The site on the DNA polymerase III chi subunit from Marinimicrobium poses a mixed chemical problem. Oily side chains from strands and a helix lie beside glutamines, a histidine and an arginine, so a binder must cover nonpolar surface without stranding polar groups. Our binder is a nanobody. Every structure and binding outcome here is a computer prediction, not a measurement.

Target: MNRIDFYILPSDAPEARWHFVGRLADKAARLGHRVLIAVDNAEQAQALDEHLWAQPEDSFLPHRRLGDTDAPAAAVEITDSEQCGDHRDVLINLRTAVPSHFEQFERLAEVVIQAPEVLKTTREHFSFYKSRGYPVRHQQL

Starting nanobody: QVQLQESGGGLVQAGGSLRLSCAVSGITVSDYDMYWYRQAPGKQRELVAIITDDGTINYADSAKGRFTISRDNTKNTVYLQMDNLKPEDTAVYYCNALVDFRIYWGQGTQVTVSS

Numbering runs sequentially along each chain, without an antibody scheme. Binder positions 33 and 35 lie in CDR1, 37 in the framework, and 96 to 103 in CDR3. Each round edits the reference, the best design so far.

## Round 1: positions 101 and 102

Q: Binder F101 sits among target F6, I8, V112, T122, R123 and F126, which we will call the pocket. R102 only grazes target Q114, L119 and R123. How does predicted affinity change with F101->Y + R102->W?

A: It falls. The binder docks differently, with Y101 near target L24, A28 and H33, and W102 against R137 and Q139. The added hydroxyl may suit the oily pocket poorly, though the tryptophan could also be responsible.

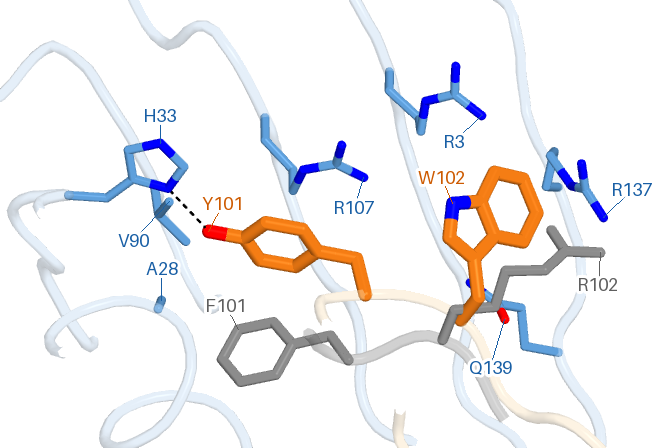
F101->Y + R102->W near target A28, H33, R137 and Q139, binders overlaid, with old side chains gray, new ones orange and target residues blue. Dashes in these pictures mark polar contacts in a single prediction; the text goes by what most predictions agree on, which may be fewer bonds.

## Round 2: positions 96, 101 and 102

Q: Binder N96 hydrogen-bonds to target Q140, F101 fills the pocket and R102 is peripheral. Is N96->K + F101->I + R102->S a gain, loss or wash?

A: A large predicted loss. No reliable binding arrangement emerges, so contacts cannot tell us which edit is responsible.

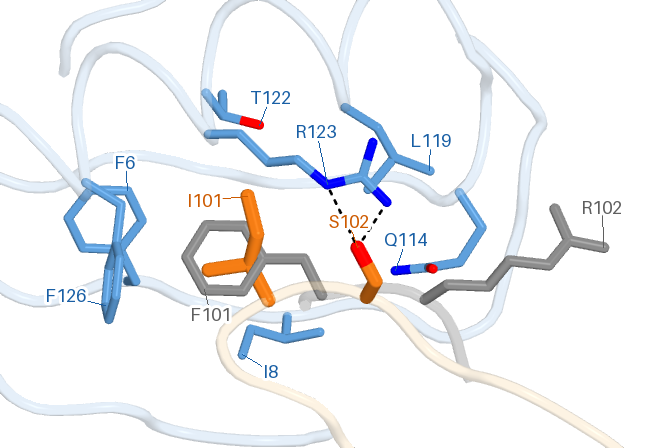
F101->I + R102->S with target F6, I8, L119 and F126.

## Round 3: positions 35 and 101

Q: Binder Y35 rests against target Q140, and F101 occupies the pocket. After Y35->H + F101->Y, how does the binder compare with the reference?

A: It is predicted to bind far worse, with no dependable placement. Tyrosine at 101 is a suspect again, though it has not been tried alone.

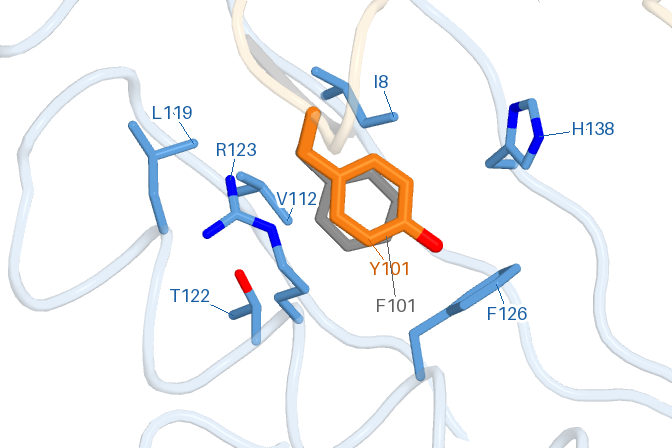
F101->Y with target I8, V112, T122 and F126.

## Round 4: positions 35 and 100

Q: Binder Y35 leans on target Q140, while D100 hydrogen-bonds to target R123 through its backbone. What does Y35->S + D100->Y do to predicted affinity?

A: It rises, and this becomes the reference. Y100 keeps the backbone bond and lies against R123. S35 makes no lasting contact, but binder Y37 now hydrogen-bonds to Q140 instead of just touching it. Extra cover for the arginine, more room around the glutamine, or both may help.

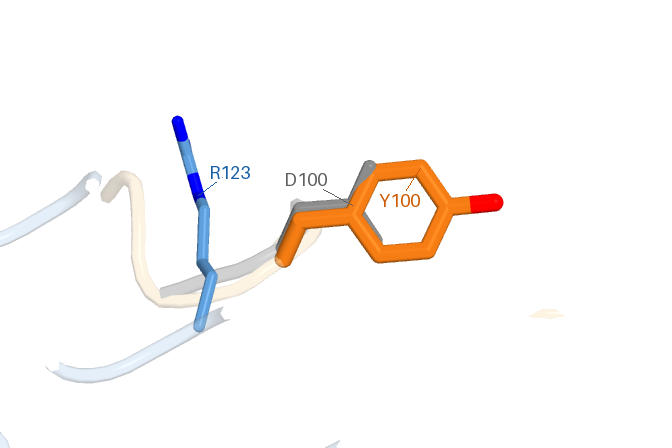
D100->Y beside target R123.

## Round 5: positions 96, 100 and 102

Q: Binder N96 bonds to target Q140, Y100 covers target R123, and R102 makes little contact. Gain, loss or wash for N96->R + Y100->M + R102->Y?

A: A heavy predicted loss, without a trustworthy pose. As in round 2, a long positive side chain at 96 may crowd Q140, but the other edits cloud that inference.

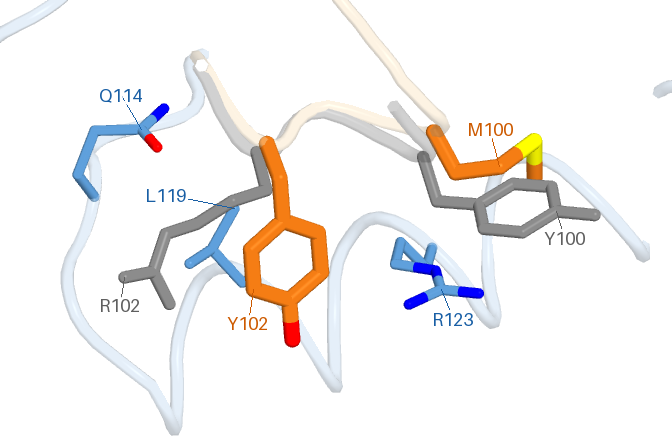
R102->Y + Y100->M with target Q114, L119 and R123.

## Round 6: positions 101 and 103

Q: Binder F101 fills the pocket, and I103 touches target I8, P10, Q114 and Q140. Both hydrogen-bond to Q114 through their backbones. How does F101->I + I103->T compare with the reference?

A: Predicted binding is much worse, and the binder finds no convincing position. Shrinking both nonpolar side chains, and making one polar, probably covers too little oily surface.

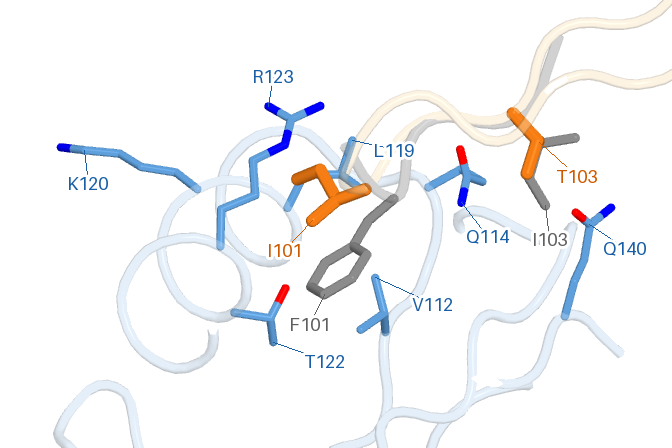
F101->I + I103->T, overlaid on the reference, near target V112, Q114, T122 and Q140.

## Round 7: positions 100 and 101

Q: Binder Y100 lies along target R123, next to F101 in the pocket. Describe the change in predicted affinity from Y100->E + F101->L.

A: It rises, and both edits carry forward. L101 reaches the same target residues as phenylalanine, E100 keeps only the backbone bond, and binder R102 now settles against target L119. Leucine may fit more comfortably, although the contacts do not separate the two edits.

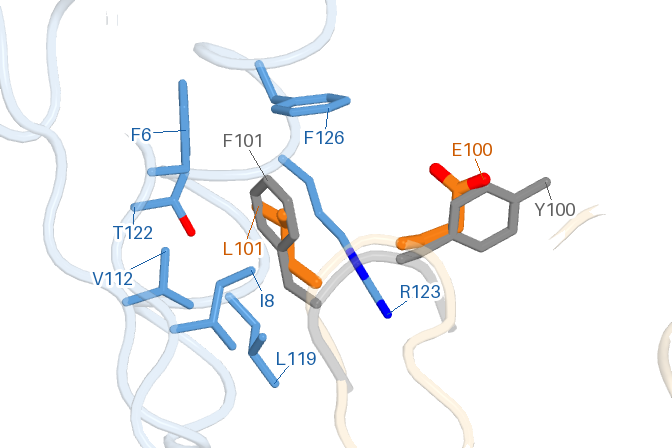
F101->L + Y100->E with target F6, I8, R123 and F126.

## Round 8: positions 96 and 100

Q: Binder N96 bonds to target Q140, and E100 holds target R123 by its backbone. Quick check on N96->A + E100->Y: gain, loss or wash?

A: A predicted gain, giving a new reference. Y100 touches R123 and F126 and adds a hydrogen bond to R123's backbone. A96 has no steady contact and I103 leaves Q140, but binder Y37 reaches target P10 and L141, and binder I50 meets Q140. A smaller residue at 96 may let these surfaces approach.

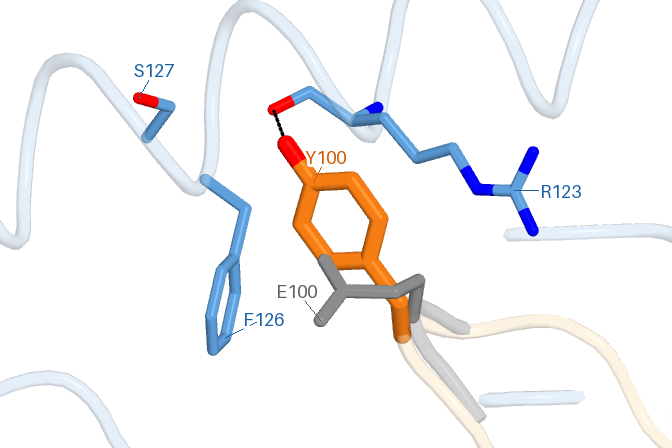
E100->Y with target R123, F126 and S127.

## Round 9: positions 100 and 101

Q: Binder Y100 bonds to target R123 and touches F126, while L101 fills the pocket. Following Y100->F + L101->I, how does the binder compare with the reference?

A: It is expected to bind worse. F100 loses the hydrogen bonds and the F126 contact. I101 gains target L119 but misses F6, so branching close to the backbone may limit its reach.

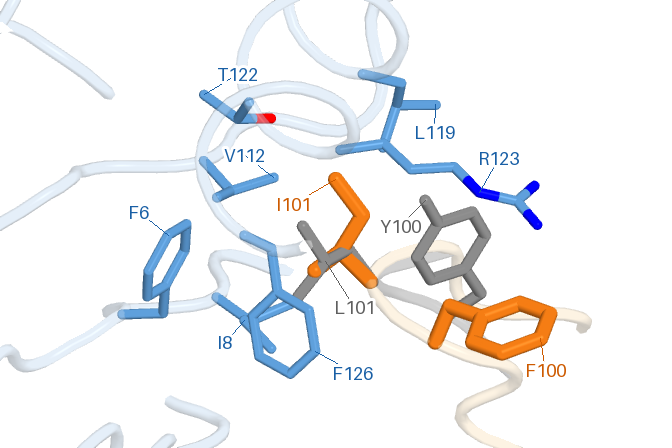
L101->I + Y100->F with target F6, L119, R123 and F126.

## Round 10: positions 33 and 99

Q: Binder D33 touches and hydrogen-bonds to target H138, and V99 just brushes target R123. What happens to predicted affinity with D33->I + V99->I?

A: It holds about steady, so the reference stays. I33 loses the hydrogen bond but still touches H138, as binder L98 now does, while I99 remains marginal. Nonpolar contact may make up for the bond.

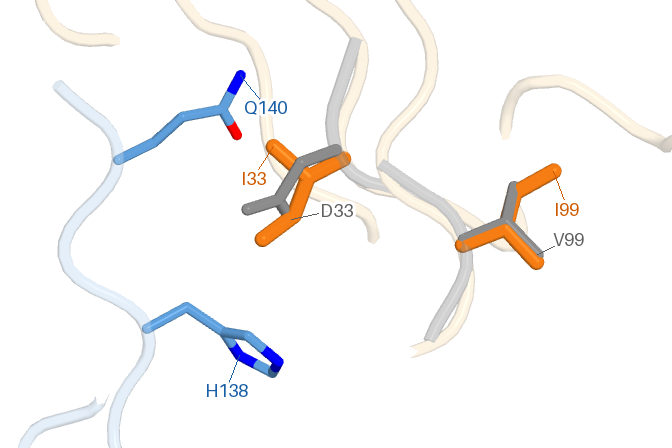
D33->I + V99->I with target H138 and Q140.

## Round 11: positions 100 and 103

Q: Binder Y100 covers target R123 and F126, and I103 covers target I8, P10 and Q114. Gain, loss or wash for Y100->D + I103->E?

A: A large predicted loss, with no credible docking. Burying a carboxylate against I8 and P10 is probably costly, and losing the tyrosine may add to that.

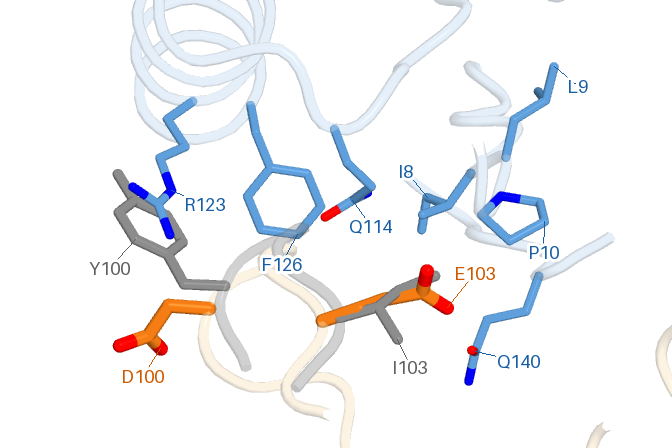
I103->E + Y100->D, overlaid on the reference, near target I8, P10, R123 and F126.

## Round 12: positions 100, 102 and 103

Q: Binder Y100 lies against target R123 and F126, R102 against L119, and I103 against I8, P10 and Q114. How does Y100->R + R102->K + I103->L compare with the reference?

A: It is predicted to bind better and becomes the reference. K102 and L103 keep their predecessors' partners. R100 retains the backbone bond and lies against R123 despite their like charges. The contacts do not explain the gain.

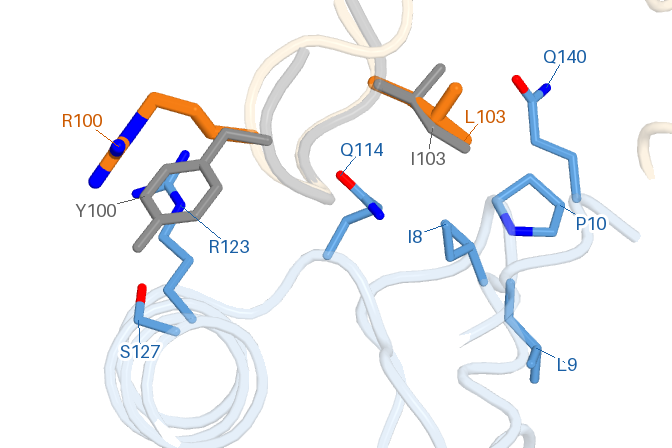
I103->L + Y100->R with target I8, P10, Q114 and R123.

## Round 13: positions 98 and 103

Q: Binder L98 touches target I8 and Q140, and L103 spans I8, P10 and Q114. How does predicted affinity respond to L98->F + L103->V?

A: It falls sharply. V103 no longer reaches I8 or P10. F98 keeps its partners, but Q140 loses the hydrogen bonds it has in the reference with binder S35 and Y37, pairing with D33 instead. Valine seems too short, and the ring may disturb Q140.

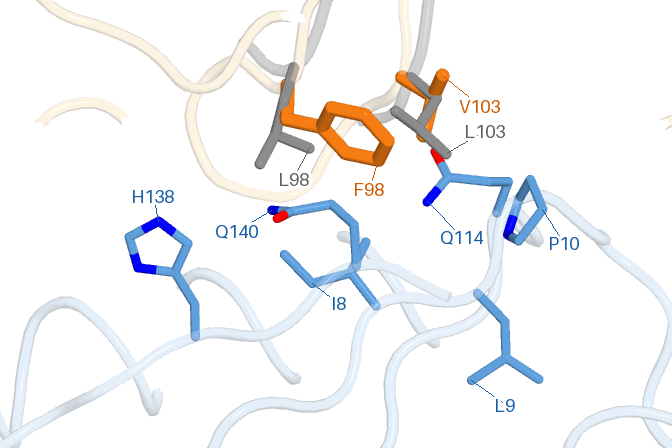
L103->V + L98->F with target I8, P10, Q114 and Q140.

## Round 14: positions 100 and 101

Q: Binder R100 lies along target R123, and L101 occupies the pocket. Is R100->V + L101->F a gain, loss or wash?

A: A predicted loss. Both new residues keep the same partners, but binder L103 slips off target I8. The larger ring may displace it, though valine could contribute to the loss.

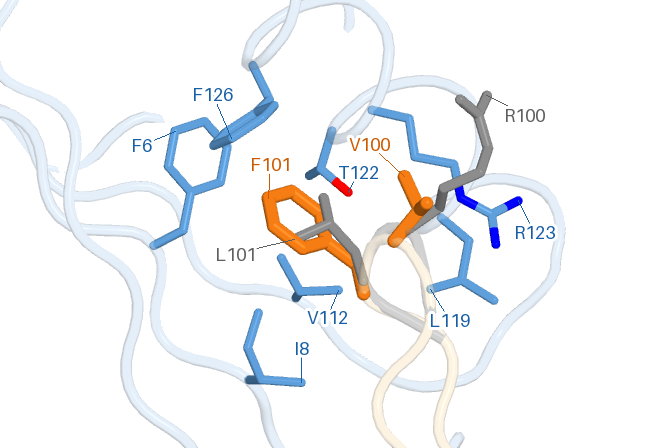
L101->F + R100->V with target F6, I8, R123 and F126.

## Round 15: positions 35, 100 and 101

Q: Binder S35 bonds to target Q140, R100 flanks target R123, and L101 fills the pocket. Where does S35->Y + R100->D + L101->W leave the binder relative to the reference?

A: Far behind in predicted binding, with no reliable pose. Tryptophan may overfill the pocket, but the other edits also undo changes from earlier gains.

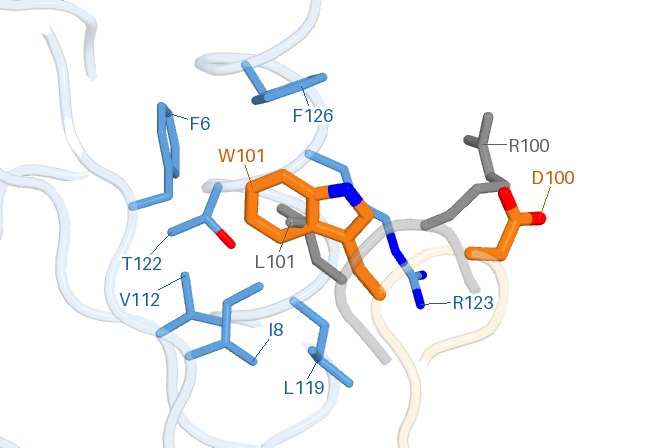
L101->W + R100->D with target F6, V112, R123 and F126.

## Round 16: positions 33, 101 and 103

Q: Binder D33 bonds to target H138, L101 sits in the pocket, and L103 covers target I8, P10 and Q114. Describe predicted affinity after D33->L + L101->W + L103->E.

A: It drops steeply, and the binder shifts. W101 occupies much of the pocket, but its backbone bonds to Q140 instead of Q114. L33 and E103 scarcely meet the target. Bulk at 101 and charge at 103 plausibly force the rearrangement.

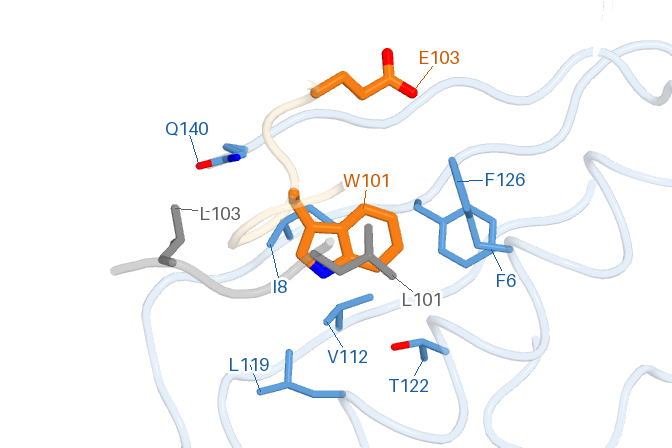
L101->W + L103->E with target F6, I8, F126 and Q140.

## Round 17: positions 98 and 103

Q: Binder L98 contacts target I8 and Q140, beside L103 on I8, P10 and Q114. Gain, loss or wash for L98->P + L103->F?

A: A large predicted loss. P98 keeps its partners and F103 adds target L9 and Q140, yet binder Y37 loses its hydrogen bond to target L141's backbone. Proline may distort the loop, or the ring may crowd it.

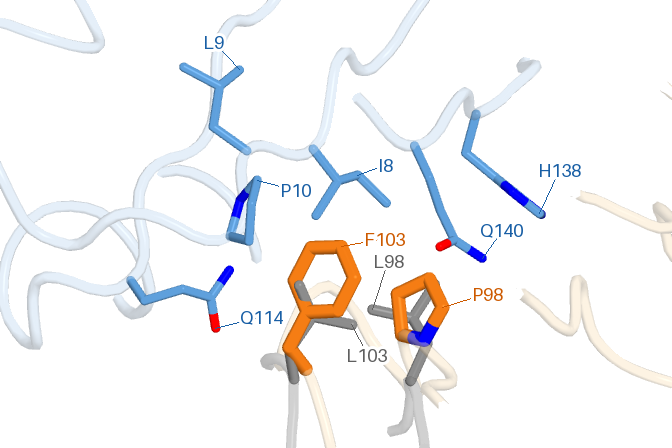
L103->F + L98->P with target I8, L9, P10 and Q140.

## What the target wants

The best design comes from round 12 and carries Y35->S + N96->A + D100->R + F101->L + R102->K + I103->L. Its interface is confidently modelled, and it is predicted to bind far better than the start.

Final nanobody: QVQLQESGGGLVQAGGSLRLSCAVSGITVSDYDMSWYRQAPGKQRELVAIITDDGTINYADSAKGRFTISRDNTKNTVYLQMDNLKPEDTAVYYCAALVRLKLYWGQGTQVTVSS

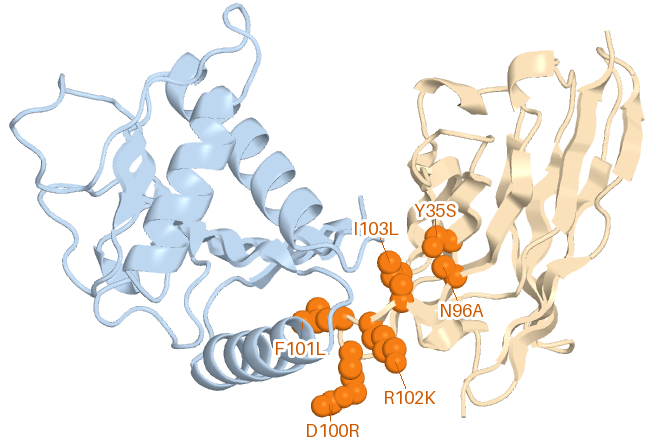
The final complex, with the target pale blue, the binder pale orange and side chains that differ from the start as orange spheres.

Edits always came in groups, so preferences at single positions are inferences. The predictions favor medium-sized nonpolar side chains at the CDR3 core: leucine at 101 in the pocket, leucine or isoleucine at 103 over target I8 and P10, and leucine at 98. The backbones of 101 and 103 should keep their hydrogen bonds to target Q114.

Around target Q140, the predictions favor small residues at binder 35 and 96, with Y37 bonding to Q140 and L141. The edges are more forgiving. Tyrosine, glutamate and arginine at 100 all appear in predicted gains, each keeping the backbone bond to target R123. Lysine or arginine at 102 can lie against target L119, and 33 accepts aspartate or isoleucine beside target H138.

The predictions argue against tyrosine, tryptophan or isoleucine at 101, short, polar or charged side chains at 103, and long positive ones at 96. Phenylalanine at 98 or 103 and proline at 98 also appear only in designs predicted to bind much worse.